# Designing a minibinder against an Enterovibrio DUF3805 domain-containing protein

Target sequence: MHDHNEYPTISGIYPLTNEWTITLPSTFQSKIEDEDLVIWKSGLTIWCSVWDIDPVETQQDAITWVVEEQAEKAFDVHQTEKDGLIFYRYRLFEETNDYSVASVYCFVFSHSSYIQLGIYVDDEADYAQAIEICESMTFINMAVLH

Starting binder: RRRRRRSNFPWDEEDEEIRELLLLLTELQTFLRSLGIPNFDIKVYVDEDDDDDDVTWYEVIVTFPDDGRTLTFDFPFPRRRRR

Co-folded model of the target and the binder:
């Protein structure tokens, strides 16, 4: 009789923080694990984290650091600018003897922070949805007056 | 070099007020873009001055750099009492 659906569910336009918002195309479950927000449904898992851009750095300095730290096996690398944000993403296959894990890593940069999404898909057919989620990210600048 | 994580998860109770505001602002962004207005900036300022303990004030400033215009909106949100 134990209920398998004890985790919170989220869907649609969902503020992840006071500044970053994701748009989810269906219903996902969520939890906090290892300081990340983990959002998942069958066959698609998203690991979310938010990182500061040091005030003394430019946005470009932060992007350069991420690019230089990317995995050597990254492919399908894309960088675009939309709505004052920089979107940087790439794909990975992590292979073992009998198993591989397909993923999309997405970084979206504002002037003060960036969000990192690690999206794992069980099926290559789900790659388009992973990109749609990446490109859904929006940002509202929240400032303190005093 | 080290990067600094923000500790943004999970949301606390006070973040629910701003969630409603963020949903409204996200819809505003979408609306402006649907009108073909590509260059605008939305900033939210929070007045953390305790002079009004029953209300948190949010000031939203929308800037349109292409023509130098701004729009300003004030949103008072009642603070939830803890009980």
């Amino acid at each position: 009789m134990h209920d398998h659906n004890e985790y919170p569910t989220i869907s649609g336009i969902y503020p992840l923080t006071n500044e970053w918002t994701i748009t989810l195309p269906s219903t996902f479950q969520s939890k906090i694990e290892d300081e990340d927000l983990v959002i998942w449904k069958s066959g698609l898992t998203i690991w979310c984290s938010v990182w500061d851009i040091d005030p003394v750095e430019t946005q470009q300095d932060a992007i350069t650091w991420v690019v230089e730290e990317q995995a050597e096996k990254a492919f399908d690398v894309h960088q675009t600018e939309k709505d004052g944000l920089i979107f940087y993403r790439y794909r990975l296959f992590e292979e073992t003897n009998d198993y591989s894990v397909a993923s999309v890593y997405c970084f979206v940069f504002s002037h003060s922070s960036y969000i990192q999404l690690g999206i794992y898909v069980d099926d290559e057919a789900d790659y388009a949805q992973a990109i749609e989620i990446c490109e859904s990210m929006t940002f509202i600048n929240m400032a303190v007056l005093h | 070099r080290r990067r600094r994580r923000r500790s943004n998860f999970p949301w606390d109770e006070e973040d629910e007020e701003i969630r409603e505001l963020l949903l409204l602002l996200t819809e505003l962004q979408t609306f402006l873009r649907s009108l073909g207005i590509p260059n605008f900036d939305i900033k939210v300022y929070v007045d953390e001055d305790d002079d009004d303990d029953d209300v948190t004030w949010y000031e939203v400033i929308v800037t349109f750099p292409d023509d130098g215009r701004t729009l300003t909106f004030d949103f008072p949100f009642p603070r939830r009492r803890r009980r």

All structures and binding effects described here are computed predictions, not laboratory measurements.

## Candidate 1

Binder Phe40 has no steady target contact, and Lys43 rests against target Asn141. What does p.Phe40Leu + p.Lys43Ser do?

Prediction: The pair is predicted to be harmless. Ser43 still meets Asn141 and Leu40 grazes target Asp83, while gains and losses elsewhere may cancel. The starting binder remains the template, the best design so far.

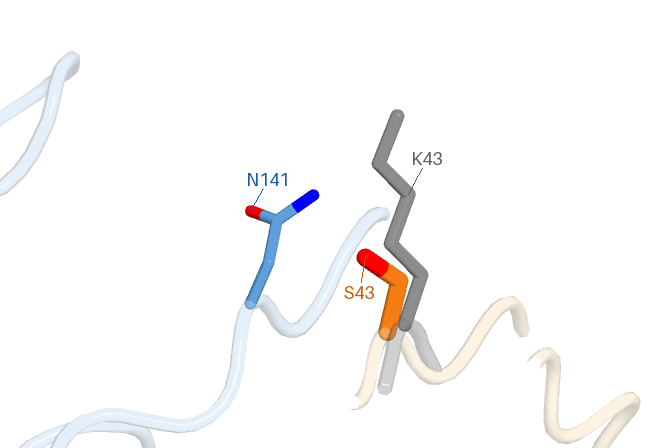
p.Lys43Ser beside target Asn141, with the old side chain gray, the new one orange and target residues blue. Dashes in these pictures mark polar contacts in a single prediction; only those that persist from model to model count as bonds in the text.

## Candidate 2

Leu25, in the binder's helix, touches target Ile140. How does p.Leu25Trp fare?

Prediction: It is predicted to be very harmful, and the binder cannot be placed reliably. The indole ring may be too large for this spot.

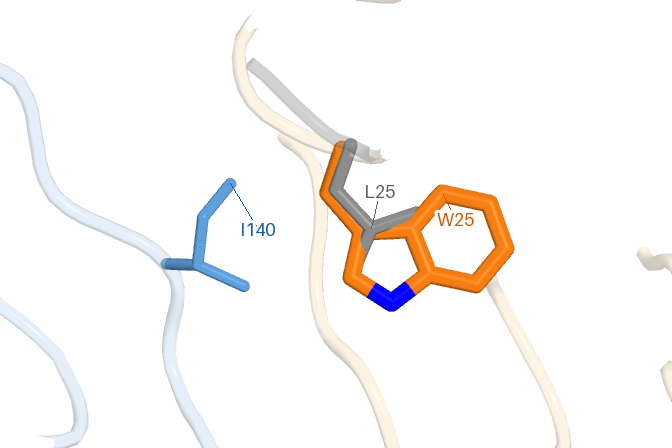
p.Leu25Trp beside target Ile140.

## Candidate 3

The binder's helical Arg19 lies against target Tyr14 and Pro15, hydrogen-bonding to the proline's backbone. What follows from p.Arg19Phe?

Prediction: The effect on modelled binding is neutral, so the template stays. Phe19 loses the hydrogen bond but touches both residues, suggesting that nonpolar contact can suffice here.

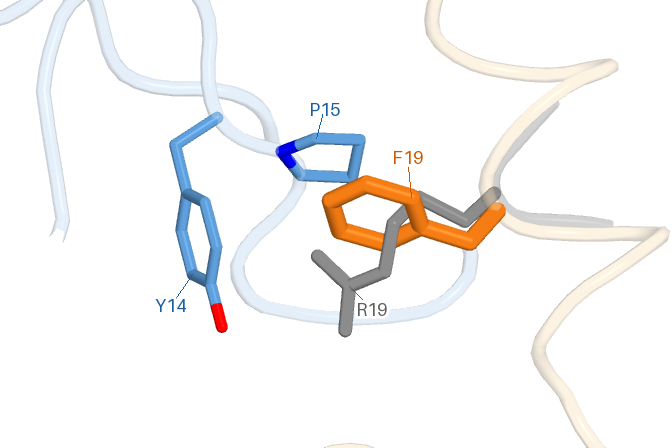
p.Arg19Phe with target Tyr14 and Pro15.

## Candidate 4

Binder Arg6 forms salt bridges with target Glu19 and Asp52, as Arg33 does with target Asp83. Binder Leu22 touches target Pro15 and Asn18, and Val46 touches target Met142. What about p.Arg6Lys + p.Leu22Phe + p.Arg33Gln + p.Val46Thr?

Prediction: Together they are predicted to be very harmful. No dependable complex emerges, and the damage cannot be traced to one substitution.

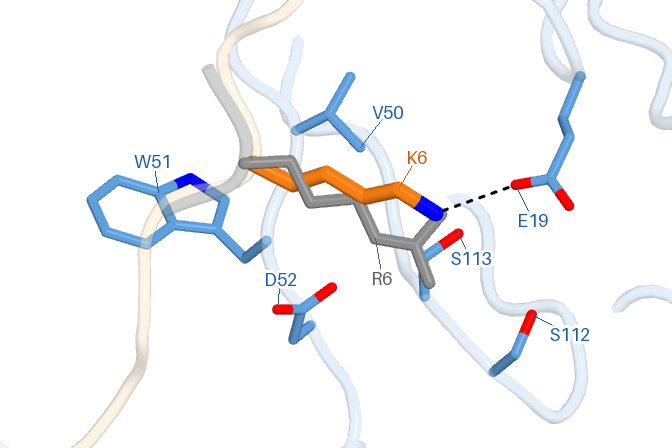
p.Arg6Lys among target Glu19, Val50, Asp52 and Ser112.

## Candidate 5

Phe9, in a binder loop, sits against target Leu16, Thr17, Ile32, Leu37 and Cys48. The binder's helical Gln29 hydrogen-bonds to the backbone of target Phe139. What happens with p.Phe9Trp + p.Gln29Arg?

Prediction: Severe harm is predicted. The binder's position becomes uncertain, leaving no contacts to explain why.

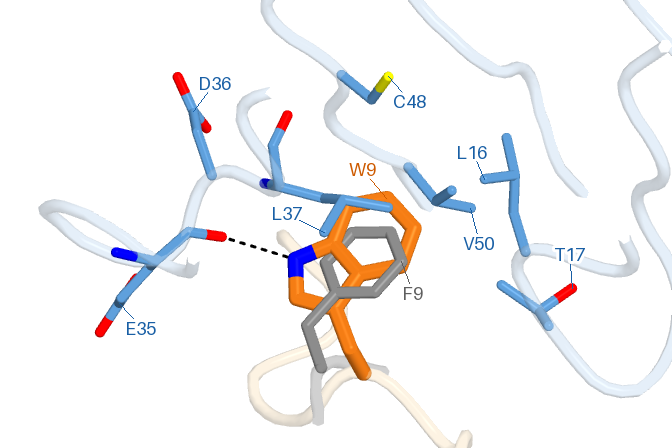
p.Phe9Trp among target Leu16, Thr17, Leu37 and Cys48.

## Candidate 6

Binder Arg19 still meets target Tyr14 and Pro15. How does p.Arg19Glu compare?

Prediction: Glutamate is predicted to be very harmful, giving no reliable bound structure. Since phenylalanine is tolerated, added negative charge or reduced nonpolar surface is a likelier cause than lost positive charge.

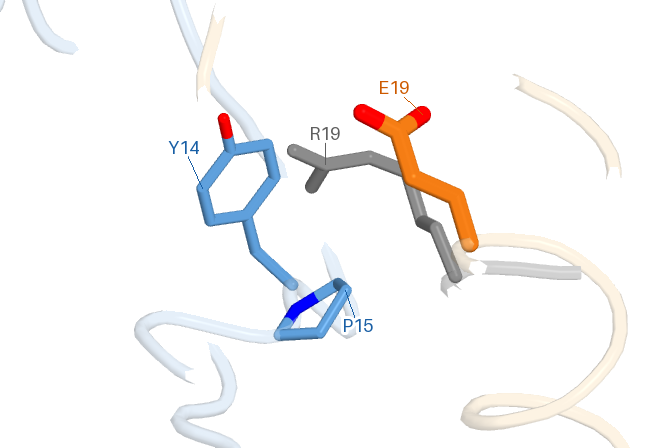
p.Arg19Glu with target Tyr14 and Pro15.

## Candidate 7

Binder Phe9 occupies the patch around target Leu37, and Pro10 touches target Ile32. Binder Gln29 bonds to target Phe139, and Arg33 pairs with target Asp83. What comes of p.Phe9Trp + p.Pro10Leu + p.Gln29Arg + p.Arg33His?

Prediction: This set is predicted to be helpful and becomes the template. Trp9 keeps the old contacts, adds target Asp36, Ser49 and Val50, and hydrogen-bonds to the backbone of target Glu35. Leu10 makes a backbone hydrogen bond with target Leu16. Arg29 keeps the Phe139 bond, while His33 only brushes Asp83.

Trp9 and Arg29 fare badly in candidate 5, so Leu10, His33 or both change the result. Replacing proline frees a backbone NH and may let the loop accommodate tryptophan.

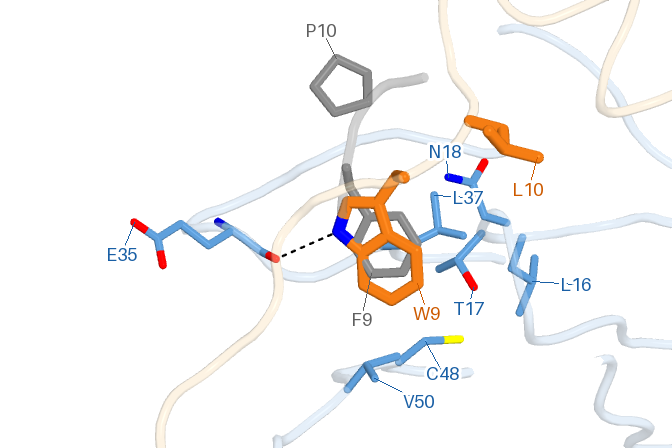
p.Phe9Trp + p.Pro10Leu with target Leu16, Glu35, Leu37 and Val50.

## Candidate 8

Binder Ser7 grazes target Glu35, and Ile18 grazes target Asn18 and Met142. On the binder's strand, Ile42 and Val46 meet target Ile140 and Met142, respectively. What does p.Ser7Ala + p.Ile18Gln + p.Ile42Tyr + p.Val46Ser do?

Prediction: It is predicted to be very harmful, with no trustworthy placement. Disturbed hydrophobic packing along the strand is plausible, though no substitution is isolated.

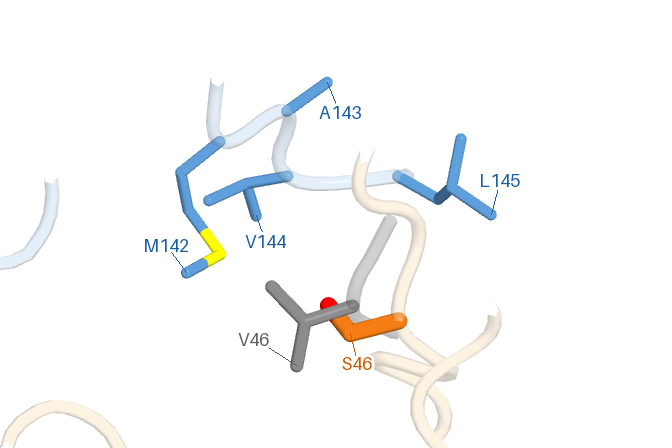
p.Val46Ser, laid onto the earlier design's pose, beside target Met142 through Leu145.

## Candidate 9

Lys43, on the binder's strand, now only skims target Asn141. What changes with p.Lys43Asn?

Prediction: Asparagine is predicted to be helpful and joins the template. It hydrogen-bonds to Asn141, probably because a short amide is well placed to meet another across paired strands.

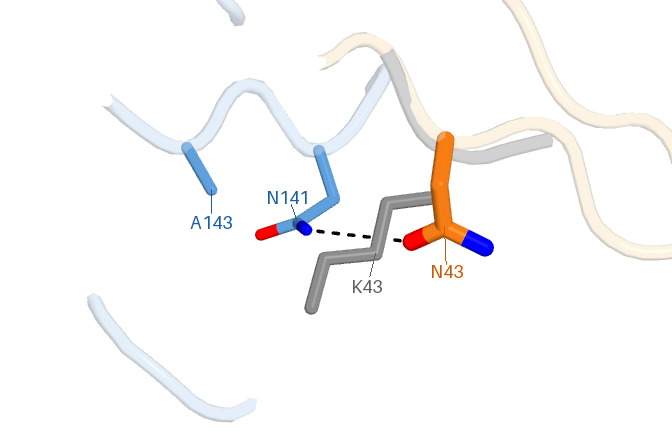
p.Lys43Asn with target Asn141 and Ala143.

## Candidate 10

Binder Arg4 shares a backbone hydrogen bond with target Asp52, and Leu22 touches target Pro15, Asn18 and Ile140. How does p.Arg4Pro + p.Leu22Thr fare?

Prediction: The pair is predicted to be very harmful. Pro4 keeps the backbone bond, but neighboring Arg3 loses its bonds to target Tyr114 and Gln116. Thr22 trades Asn18 and Ile140 for target Thr21. Either a shifted loop or thinner helix packing could be responsible.

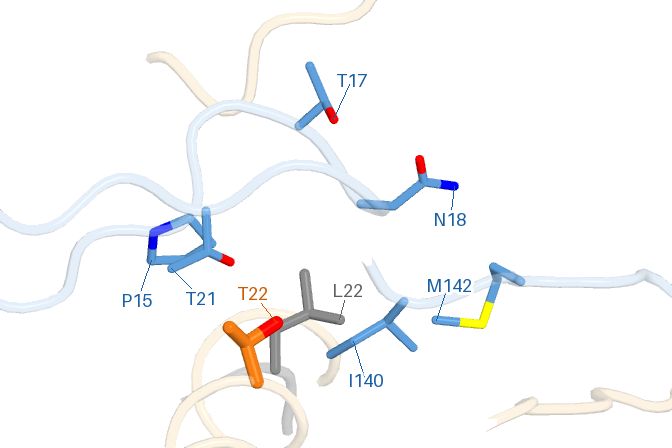
p.Leu22Thr among target Pro15, Asn18, Thr21 and Ile140.

## Candidate 11

Neither the binder's helical Thr30 nor its loop residue Phe40 contacts the target consistently. What follows from p.Thr30Gln + p.Phe40Leu?

Prediction: A helpful effect is predicted, and both carry forward. Gln30 reaches target Ile13, while the Leu40 backbone and binder Asn39 hydrogen-bond to target Asp83. Longer reach and a resettled loop may both contribute, although Leu40 brings no net gain alongside Ser43 in candidate 1.

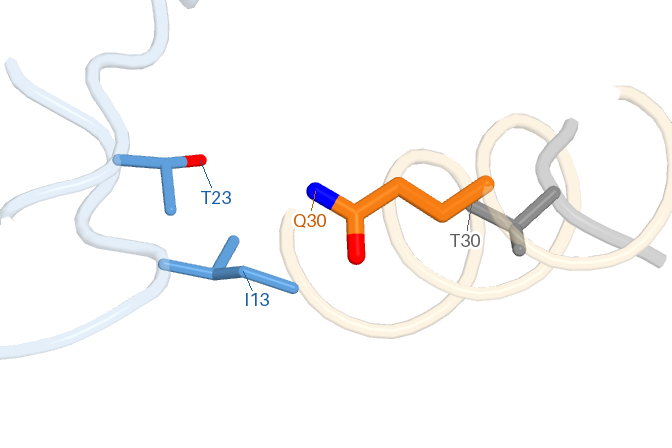
p.Thr30Gln with target Ile13 and Thr23.

## Candidate 12

Binder Leu25 leans on target Ile140, while loop residue Asp49 has no steady partner. What about p.Leu25Phe + p.Asp49Tyr?

Prediction: This is predicted to be harmful. Tyr49 reaches target His146, but Phe25 hardly meets Ile140 and binder Gln30 leaves target Ile13. As with tryptophan, an aromatic ring at position 25 may fit poorly, though Tyr49 could share the blame.

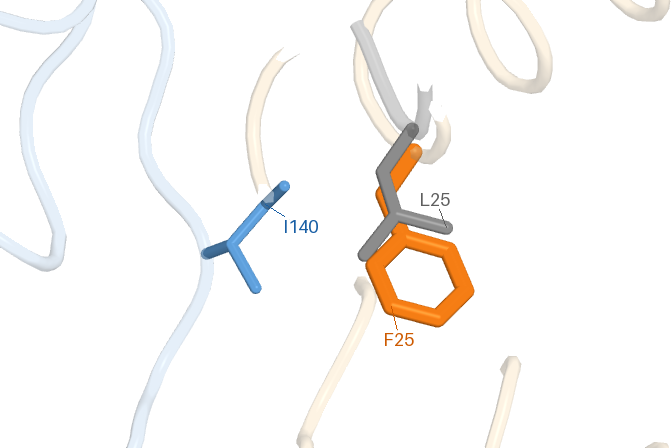
p.Leu25Phe beside target Ile140.

## Candidate 13

Asp47, on the binder's strand, lightly touches target Leu145. What does p.Asp47Glu do?

Prediction: The longer acid is predicted to be harmful. Glu47 rests more fully against Leu145, while binder Arg29 loses packing with target Asp83 and Thr138. The local contacts do not explain the result.

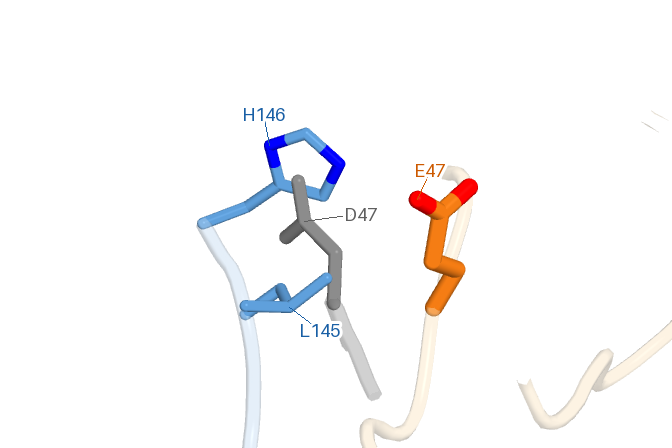
p.Asp47Glu with target Leu145 and His146.

## Candidate 14

Binder loop residue Arg5 forms salt bridges with target Glu35 and Asp36 and lies against target Trp51. How does p.Arg5Asn compare?

Prediction: It is predicted to be harmless, and the template keeps arginine. Asn5 hydrogen-bonds to target Asp52 and pairs backbones with target Val50, which may offset the lost salt bridges.

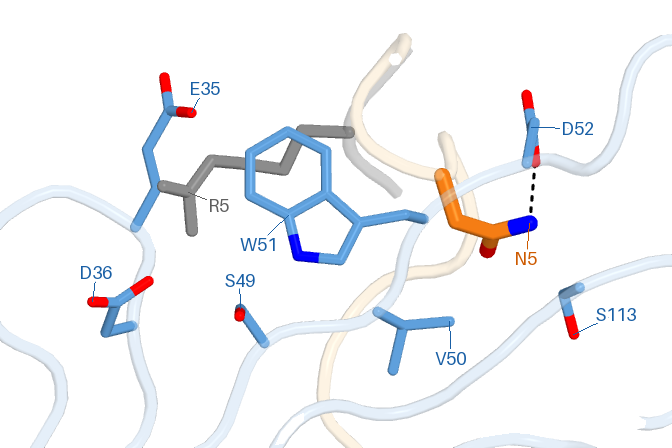
p.Arg5Asn among target Glu35, Asp36, Val50, Trp51 and Asp52.

## Candidate 15

Binder Arg4 meets target Asp52, Leu23 and Thr26 touch target Ile13, and Arg29 engages target Asp83, Thr138 and Phe139. What comes of p.Arg4Lys + p.Leu23Met + p.Thr26Arg + p.Arg29Ile?

Prediction: The combination is predicted to be very harmful. Lys4 retains Asp52, Met23 moves to target Pro15, and Arg26 adds hydrogen bonds to target Thr21 and Thr138. However, Ile29 has no lasting contact, and binder Arg3 loses its bonds to target Tyr114 and Gln116. These losses may outweigh the gains.

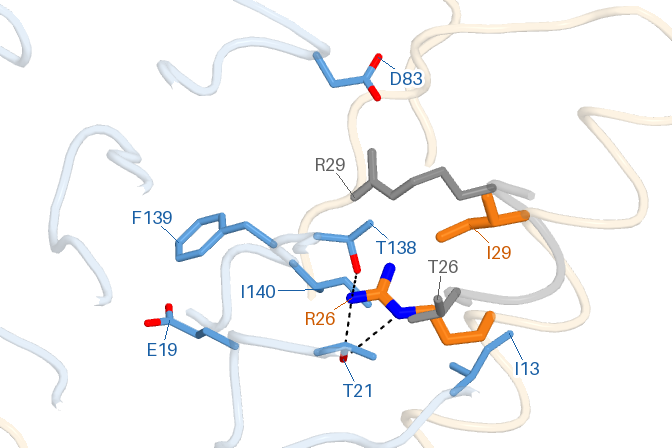
p.Thr26Arg + p.Arg29Ile with target Ile13, Thr21, Asp83, Thr138 and Phe139.

## Candidate 16

The binder's helical Leu23 touches target Ile13, and its strand residue Asp41 grazes target Asp83 and Gly84. What happens with p.Leu23Ala + p.Asp41Lys?

Prediction: The pair is predicted to be helpful and enters the template. Ala23 meets target Pro15 and binder Glu27 takes over Ile13, although binder Arg29 loses its salt bridge. Lys41 has no steady partner. A smaller side chain may let the helix resettle, and removing an acid near Asp83 may ease repulsion.

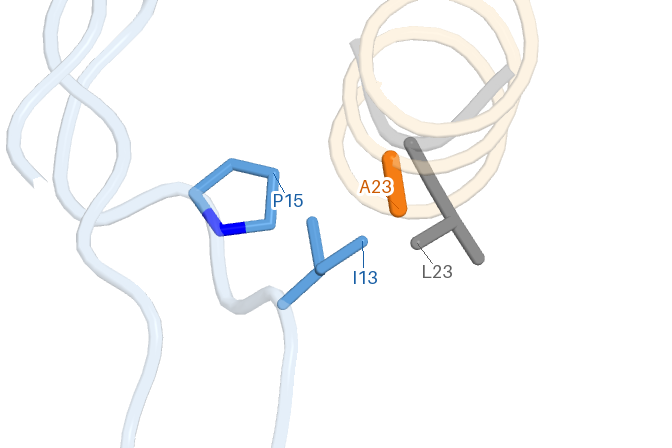
p.Leu23Ala with target Ile13 and Pro15.

## Candidate 17

The binder's helical Glu16 has no stable target contact, while Asn43 hydrogen-bonds to target Asn141. What does p.Glu16Pro + p.Asn43Ser do?

Prediction: Severe harm is predicted. Ser43 loses the hydrogen bond, and Pro16 gains no contact. Serine is tolerated in place of lysine in candidate 1, so the drop may reflect losing asparagine's advantage, proline disturbing the helix, or both.

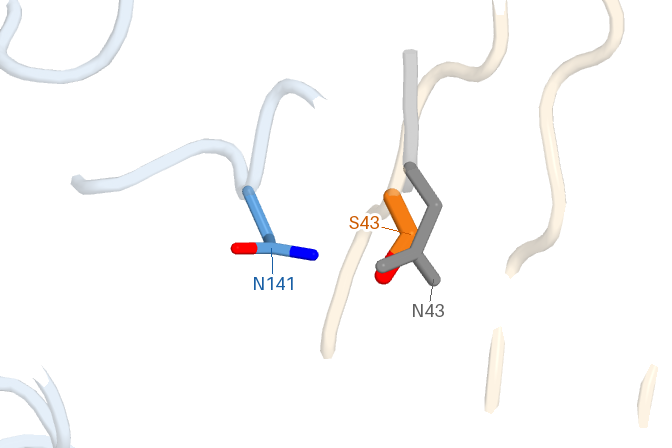
p.Asn43Ser beside target Asn141.

## What this target wants

Candidate 16 is the best design overall, with predicted binding far better than the start. It carries p.Phe9Trp + p.Pro10Leu + p.Leu23Ala + p.Gln29Arg + p.Thr30Gln + p.Arg33His + p.Phe40Leu + p.Asp41Lys + p.Lys43Asn.

Final binder: RRRRRRSNWLWDEEDEEIRELLALLTELRQFLHSLGIPNLKINVYVDEDDDDDDVTWYEVIVTFPDDGRTLTFDFPFPRRRRR

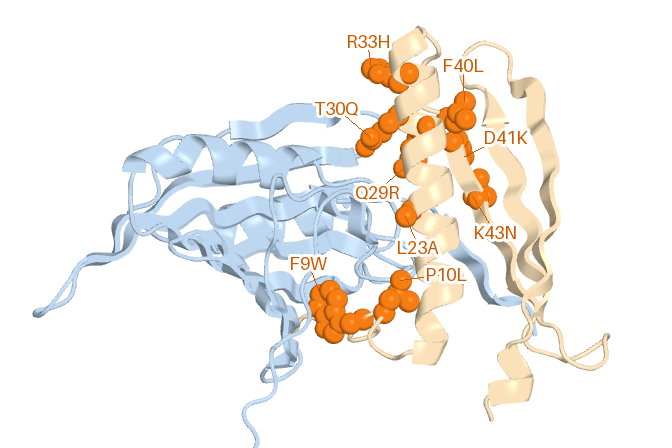
The final complex, with the target pale blue, the binder pale orange and side chains that differ from the start as orange spheres.

In the binder's opening loop, the predictions favor Trp9 on the hydrophobic patch around target Leu37, in a combination that includes Leu10 bonding to the backbone of target Leu16. The favored design also keeps binder Arg3 against target Trp51 and Trp65, and Arg6 paired with target Glu19 and Asp52. Position 5 accepts arginine or asparagine.

Along the binder's helix, they favor arginine or phenylalanine at 19, leucines at 22 and 25, and a hydrogen-bond donor at 29 for the backbone of target Phe139. Small Ala23 is favored together with Lys41, and Gln30 together with Leu40.

On the binder's strand, they favor backbone pairing with target Asn141, Ala143 and Leu145, supported by aliphatic residues at 42, 44 and 46. The short amide of Asn43 is the only gain isolated to one substitution.

The predictions argue against binder Glu19, Trp25 and Glu47 individually. Pro16, Phe25, Ile29, replacements for Leu22 and polar residues at 46 also deserve caution, though each appears only within combinations predicted to be harmful.